The target is a DUF1232 domain-containing protein from Cryobacterium arcticum.

Target sequence: MDVFQKLIPGFWECLRAELVVPDQAEIDRLRASVPTYVESLGSNRESAMRLGEDLGLLHSGWESRAEEAQRIVRAVTVYFLDTEDNVPDYYLSGLKDDDHVIAAAFTALGLARAESA

Starting nanobody, numbered sequentially along the chain: QVQLQESGGGLVQAGGSLTLSCAVSGLVYSIRILGWFRQAPGKEREFVAAIRRVKGYTYYTDSVKGRFTISRDNAKNTVFLQMNSLKPEDTAVYYCAAQELTPNNKYDLASNYDYWGQGTQVTVSS

This is the structural model for those sequences.
Amino acid sequence: MDVFQKLIPGFWECLRAELVVPDQAEIDRLRASVPTYVESLGSNRESAMRLGEDLGLLHSGWESRAEEAQRIVRAVTVYFLDTEDNVPDYYLSGLKDDDHVIAAAFTALGLARAESA
Amino acid sequence: QVQLQESGGGLVQAGGSLTLSCAVSGLVYSIRILGWFRQAPGKEREFVAAIRRVKGYTYYTDSVKGRFTISRDNAKNTVFLQMNSLKPEDTAVYYCAAQELTPNNKYDLASNYDYWGQGTQVTVSS
Repeated sequence: MDVFQKLIPGFWECLRAELVVPDQAEIDRLRASVPTYVESLGSNRESAMRLGEDLGLLHSGWESRAEEAQRIVRAVTVYFLDTEDNVPDYYLSGLKDDDHVIAAAFTALGLARAESA
Repeated sequence: QVQLQESGGGLVQAGGSLTLSCAVSGLVYSIRILGWFRQAPGKEREFVAAIRRVKGYTYYTDSVKGRFTISRDNAKNTVFLQMNSLKPEDTAVYYCAAQELTPNNKYDLASNYDYWGQGTQVTVSS
């Protein structure tokens, strides 16, 4: 947790309340929502596809992850799925904040992201 | 799995102010958007304001912009609606509502909200 928090100081206020262990039904719903959300992102779809794949890796082996890792994976998934309709700044940012938060999760879990295709 | 409880309604003179509160309990962390809707007698329920729970962006219907402010306190799982410069046409039952994380949902469409409070009456006298 300390490593994750130190990697995302500008995002801690948004994420701190999301660091909880969900029940299985909730995490299954969150995981299933990722590909649907990626399909809904027009001009940012390619970048969103890479982030969706990264989240898939973070969710892999969910039942064997330590509780702290589960909290982190859940929180960054919720952050990614927290979409805005008709928000120009979101589209202008090109998912840079989501990439930062997801990258921090990989680092905190000691995992490597997939290489660029 | 989520319960919403409004408070703070009442009778107020035109030009006055009132703050509504909505306490959120249960699986709060599954909520994407918290909103306020209102319904006057004989009218359809209408969107008033919404806030994204995690990222904090706010939205307002045109008739309340500059007069109403939505905010949240995620440590207390509470959302607020500060209503200033109240007018008789603001008289309605105000509902707190919550939308779970789902794709393609609209912040201003009541049918996209999964959980609703019981409502609190706001009456603005001239």

All structures and changes in binding described here are computed predictions, and none has been measured.

The first substitution is R32M, in CDR1, where the binder's arginine packs against target D82 and hydrogen-bonds to the backbone of T83. Carrying R32M, the binder is predicted to bind better than the starting design. Methionine gives up the hydrogen bond but touches both L81 and D82 of the target, and its flexible, nonpolar chain probably suits the leucine. This variant becomes the current lead.

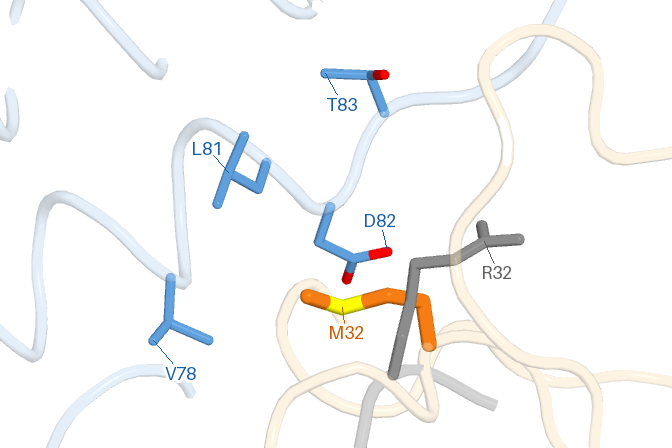
R32M beside target L81, D82 and T83, with the old side chain gray, the new one orange and target residues blue. Dashes in these pictures mark polar contacts in a single prediction; a bond that most other predictions lack is treated as absent in the text.

Y59I replaces a CDR2 tyrosine that hydrogen-bonds to target E84. If this substitution is made, the binder is expected to bind about equally well. Isoleucine makes no lasting contact with the target, so the hydrogen bond appears dispensable in this pose. The lead is unchanged.

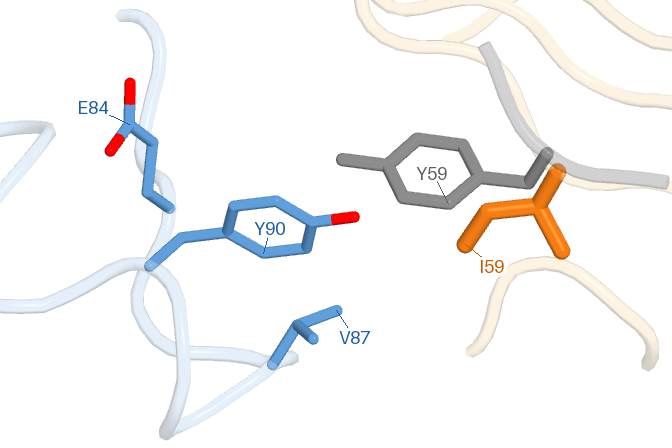
Y59I near target E84, V87 and Y90.

The next variant combines S30R in CDR1 with Y57F in CDR2. The serine has no regular partner, while the tyrosine rests on target Y90 and hydrogen-bonds to D97. The variant gains predicted affinity and becomes the current lead. The pose shifts: binder R30 forms a salt bridge with target D23 and packs on E26, despite the nearby positive charge of target R29, and binder F57 lies against T83, E84 and Y90. Binder Y29 moves toward target V20, P22 and D23. Both charge pairing and ring packing could help, but their contributions cannot be separated.

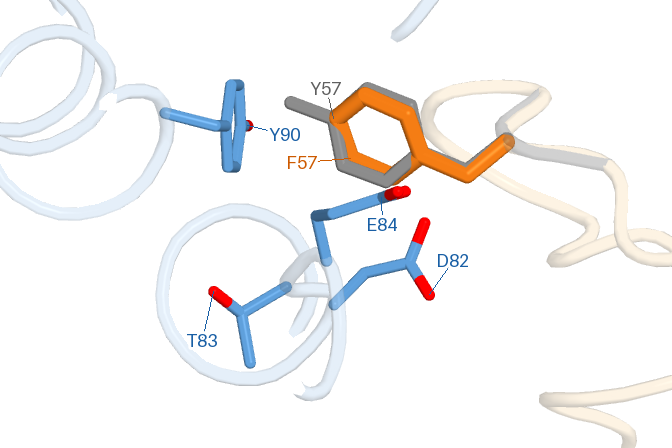
Y57F near target D82, T83, E84 and Y90, with the old binder laid onto the new pose.

Y59F removes the hydroxyl from a binder tyrosine that now packs on target E84 and hydrogen-bonds to both E84 and the D85 backbone. In the modelled complex this is an affinity-reducing change. Phenylalanine holds no steady contact, and binder F57 loses target T83. Since isoleucine was tolerated earlier, the hydroxyl may matter mainly in the shifted pose.

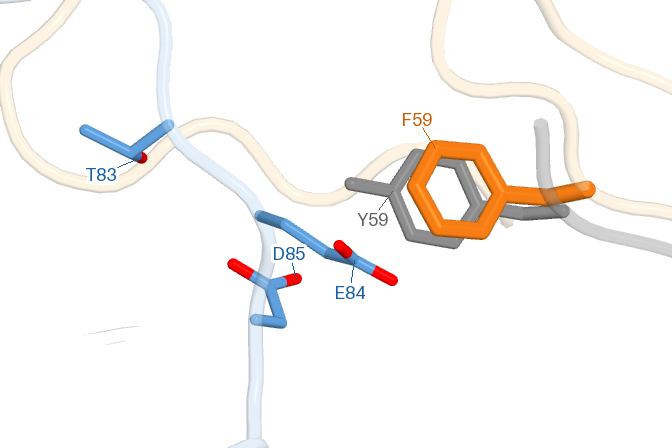
Y59F near target T83, E84 and D85.

In CDR3, N105G is paired with Y107R. The asparagine only grazes target D85, and the tyrosine packs against it. Set against the current lead, the variant is predicted to bind more weakly. Glycine brushes target Y37 and S40, arginine scarcely reaches D85, and the salt bridge from binder R30 to D23 disappears. Either substitution could be responsible.

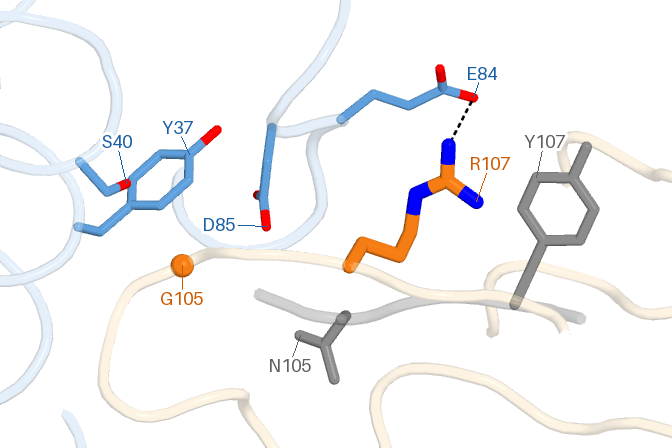
N105G and Y107R with target Y37, S40, E84 and D85, the old binder laid onto the new pose.

Y107R, again removing the ring from target D85, is next joined by N112G, at a CDR3 asparagine with no steady target contact. Introduced together, they impair predicted binding. Arginine again only skims D85, glycine finds no partner, and binder R52 loses its salt bridge to D85. Placing a positive charge near an aspartate does not guarantee an ion pair.

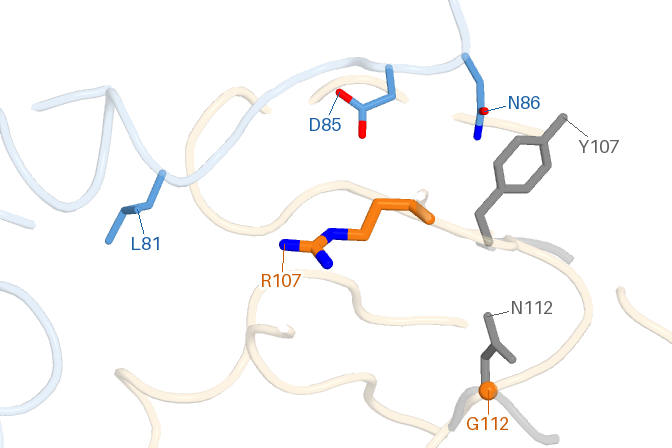
Y107R and N112G with target L81, D85 and N86, the old binder laid onto the new pose.

Another variant couples Y107R with N104D, changing the tyrosine on target D85 and a CDR3 asparagine that has no regular partner. Carrying both, the binder is predicted to be impaired relative to the current lead. The aspartate just reaches target T36 and Y37, and the arginine makes no stable contact. Y107R is common to these three variants, which casts suspicion on it without isolating its effect.

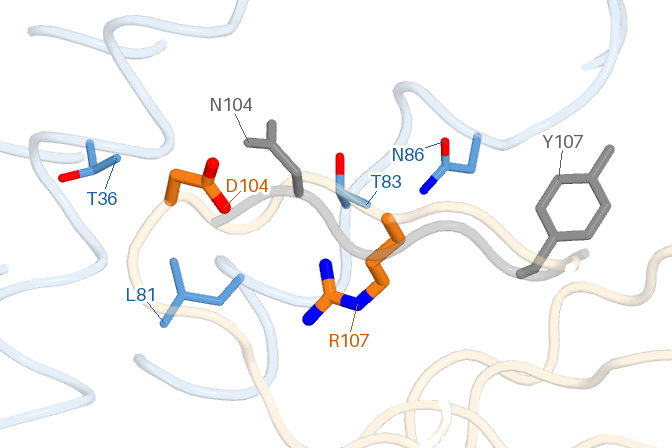
N104D and Y107R with target T36, L81, T83 and N86, the old binder laid onto the new pose.

K55H alters a well-connected CDR2 lysine, which packs on target Y79 and D82, hydrogen-bonds to their backbones and to Y90, and forms a salt bridge with D98. If K55H is made, the binder is expected to bind worse. Histidine still engages Y79 and D82 but loses Y90 and D98. Shorter and mostly uncharged, it probably cannot replace lysine's long reach to the carboxylate.

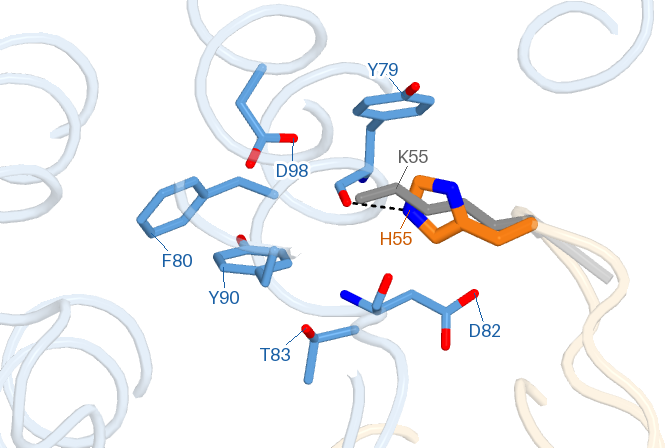
K55H among target Y79, D82, Y90 and D98.

N112G is now made alone, at the CDR3 position that lies clear of the target. The variant gains predicted affinity and becomes the current lead. Glycine makes no contact either, but binder L101 now packs on target R29, and binder N105 packs on Y37 and hydrogen-bonds to the L81 backbone. Glycine's backbone freedom may let the loop settle differently. The result also points to Y107R as the liability in their earlier pairing.

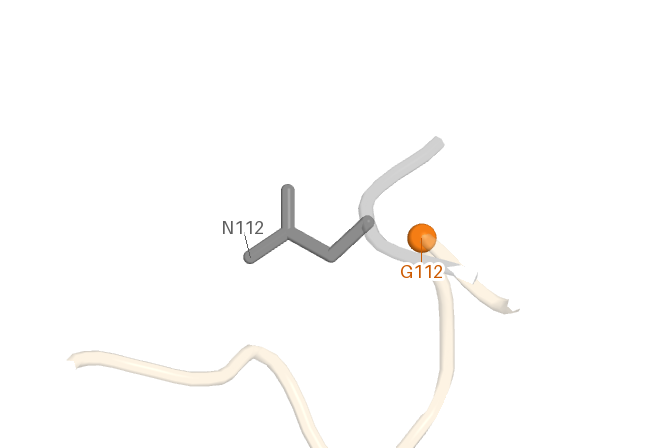
N112G, with no target residue close enough to be drawn.

L109H changes another CDR3 residue without a steady target contact. In the modelled complex it is a strongly affinity-reducing change. Histidine also stays off the target, while binder M32 loses target L81 and binder L101 trades R29 for L81. Direct contacts do not explain the size of the loss; the leucine may support the loop's fold.

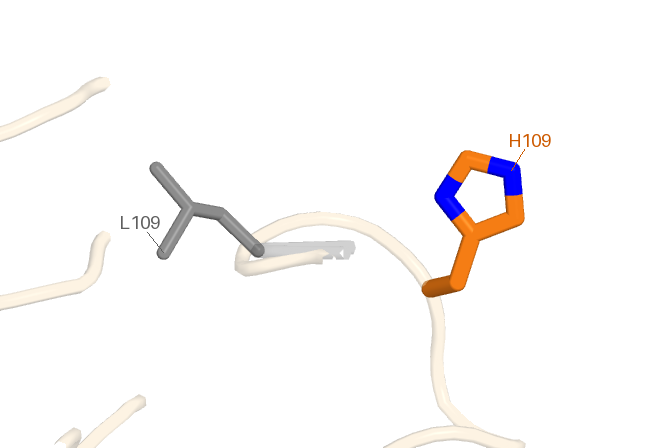
L109H, with the old binder laid onto the new pose and no target residue close enough to be drawn.

R52Y replaces a CDR2 arginine that forms salt bridges with target D82 and D85 and hydrogen-bonds to the backbones of L81 and T83. Compared with the current lead, the variant is predicted to bind far more weakly. Only packing on D82 remains. This acidic stretch apparently needs the charge and multiple hydrogen-bond donors that arginine supplies.

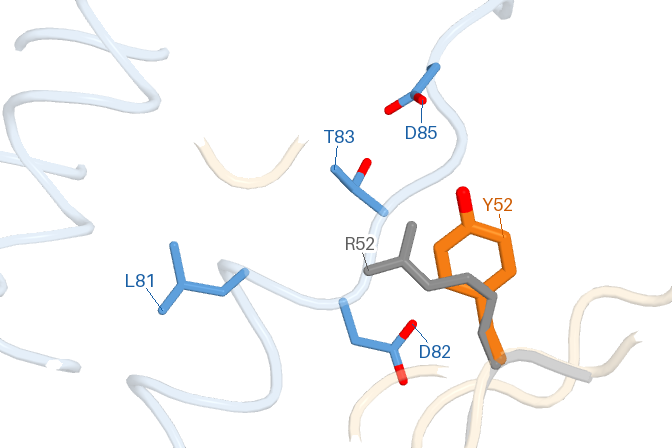
R52Y beside target L81, D82, T83 and D85.

V54L enlarges a CDR2 valine that sits against target E18, Y79 and D82. When introduced, it greatly impairs predicted binding. Leucine keeps those contacts and adds V78, but binder Y29 loses its hold on target P22 and D23. The extra bulk may displace the neighboring loop, so added contact need not mean a better fit.

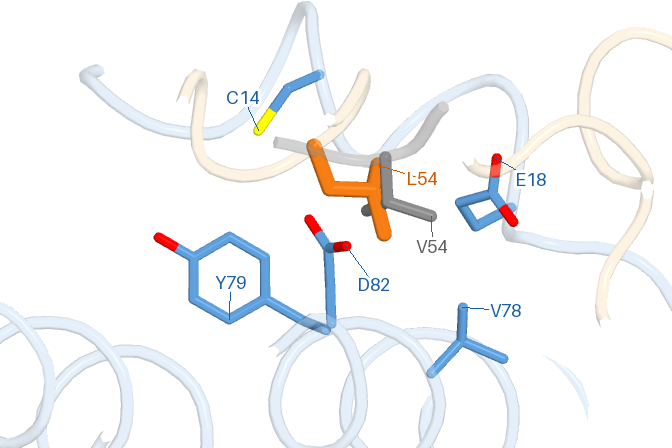
V54L among target E18, V78, Y79 and D82.

L101Y changes the CDR3 leucine lying on target R29 and L30. Carrying it, the binder is predicted to be severely impaired. Tyrosine packs on target L30 and L81 and makes a backbone hydrogen bond to R29, while binder M32 loses L81. The larger ring plausibly crowds the surface that methionine uses.

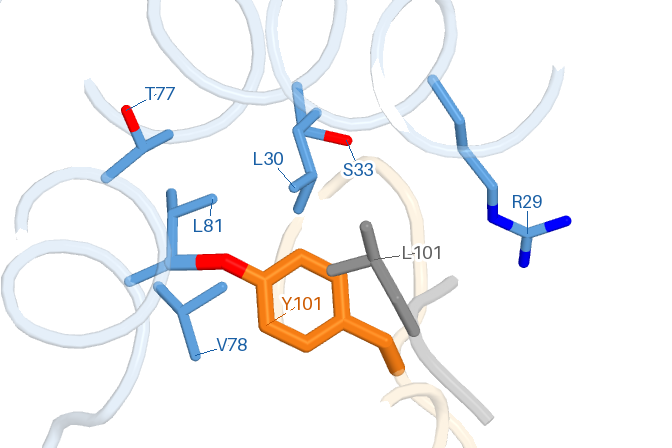
L101Y near target R29, L30, S33 and L81.

Y107N substitutes the CDR3 tyrosine, which in the current lead no longer touches the target consistently. If it is made, the binder is expected to bind worse. Asparagine only grazes target D85, and binder Y29 loses contacts with V20, P22 and D23. Together with the arginine variants, this suggests that the ring helps indirectly, perhaps by shaping CDR3.

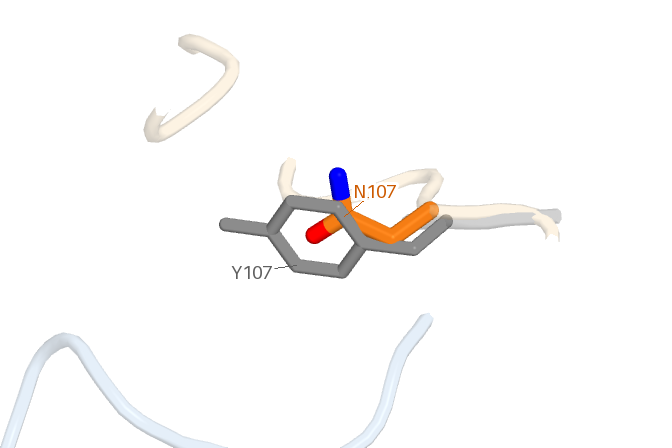
Y107N, with the old binder laid onto the new pose and no target residue close enough to be drawn.

F57S removes the CDR2 ring that covers target T83 and E84. The variant loses a great deal of predicted affinity. Serine hydrogen-bonds to E84, but the packing is gone, and binder Y59 no longer rests on E84. One exposed hydrogen bond seems a poor exchange for a broad aromatic surface.

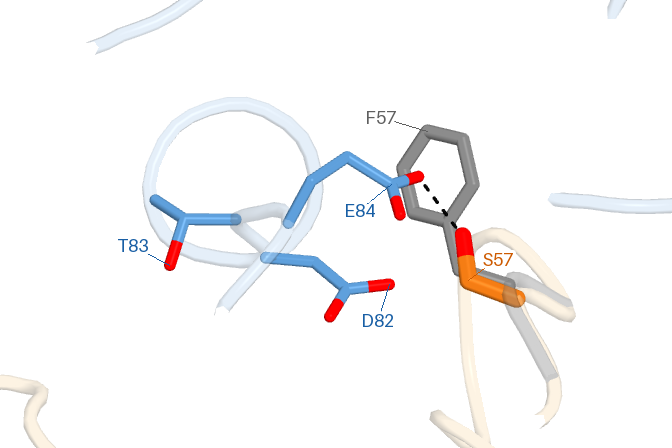
F57S beside target D82, T83 and E84.

Y29K and K55V are made together. The CDR1 tyrosine contacts target V20, P22, D23, E26 and R74, and the CDR2 lysine engages Y79, D82 and D98. The pair is predicted to be strongly affinity-reducing. No reliable pose emerges, so new contacts cannot be described or blame assigned, although valine could not keep the salt bridge to D98.

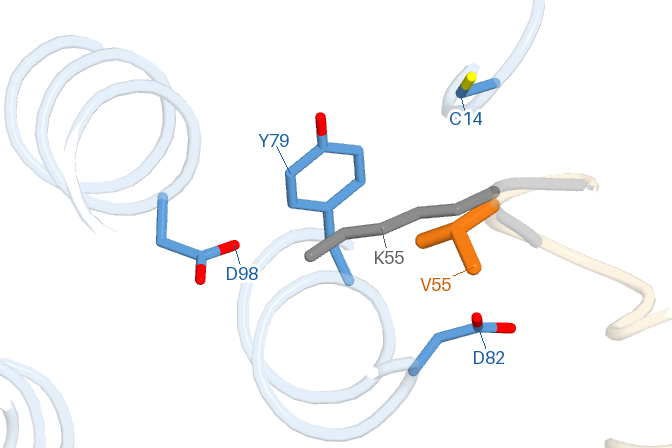
K55V near target Y79, D82 and D98, with the variant laid onto the earlier design's pose.

N105S shortens the CDR3 asparagine that packs on target Y37 and L81 and hydrogen-bonds to the L81 backbone. Against the current lead, the variant is predicted to bind much more weakly. Serine keeps Y37 and hydrogen-bonds to target S40 but lets go of L81. The longer amide is probably needed to bridge Y37 and L81.

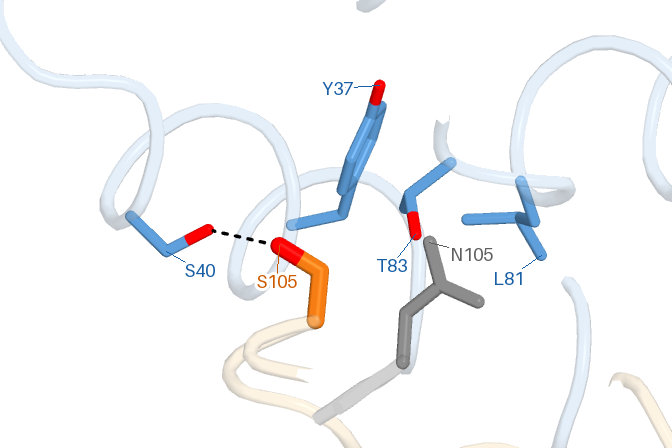
N105S among target Y37, S40 and L81.

Y29H places a smaller ring at the CDR1 position that packs on target V20, P22, E26 and R74 and hydrogen-bonds to D23. When introduced, it improves predicted binding, and the variant becomes the current lead. Histidine retains only the V20 packing and the backbone hydrogen bond to R74. Elsewhere, binder F57 regains target Y90, and binder R30 is no longer close to target R29. Relief of that repulsion may contribute, since histidine's own contacts do not explain the gain.

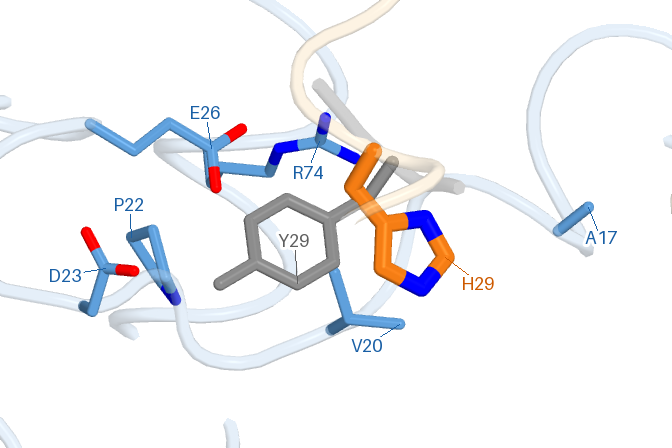
Y29H near target V20, P22, D23, E26 and R74.

The best design overall carries Y29H, S30R, R32M, Y57F and N112G. It has a confidently modelled interface and is predicted to bind far better than the starting nanobody.

Final sequence: QVQLQESGGGLVQAGGSLTLSCAVSGLVHRIMILGWFRQAPGKEREFVAAIRRVKGFTYYTDSVKGRFTISRDNAKNTVFLQMNSLKPEDTAVYYCAAQELTPNNKYDLASGYDYWGQGTQVTVSS

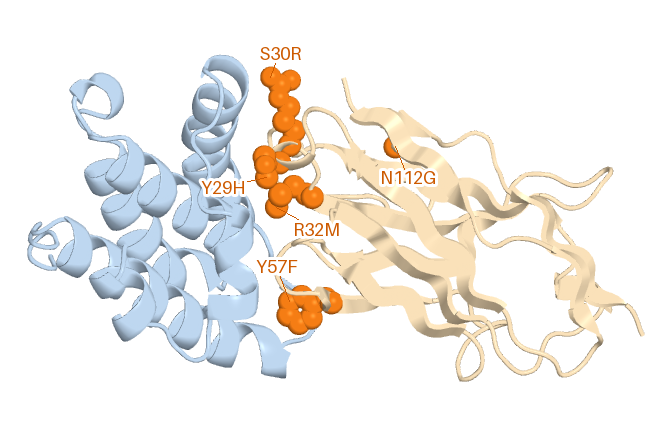
The final complex, with the target pale blue, the binder pale orange and side chains that differ from the start as orange spheres.

The predictions favor a binder whose CDR2 grips the target from Y79 to D85. This calls for arginine at binder position 52 against target D82 and T83, lysine at 55 reaching D98, a compact valine at 54, and an aromatic ring at 57 over T83, E84 and Y90. Tyrosine at 59 is worth keeping for E84 in the final pose. In CDR1, they favor histidine at 29 by target V20 and methionine at 32 on L81; arginine at 30 pairs with D23, though it was never assessed alone. In CDR3, they favor leucine at 101 on target R29 and L30, and asparagine at 105 between Y37 and L81, apparently supported from outside the interface by binder Y107, L109 and G112.

The predictions argue against enlarging binder residues 54 or 101, removing the charges at 52 or 55, shrinking 57 or 105 to serine, and putting arginine at 107 merely because target D85 is near. They also warn against assuming that a CDR3 residue is free to change because it does not touch the target.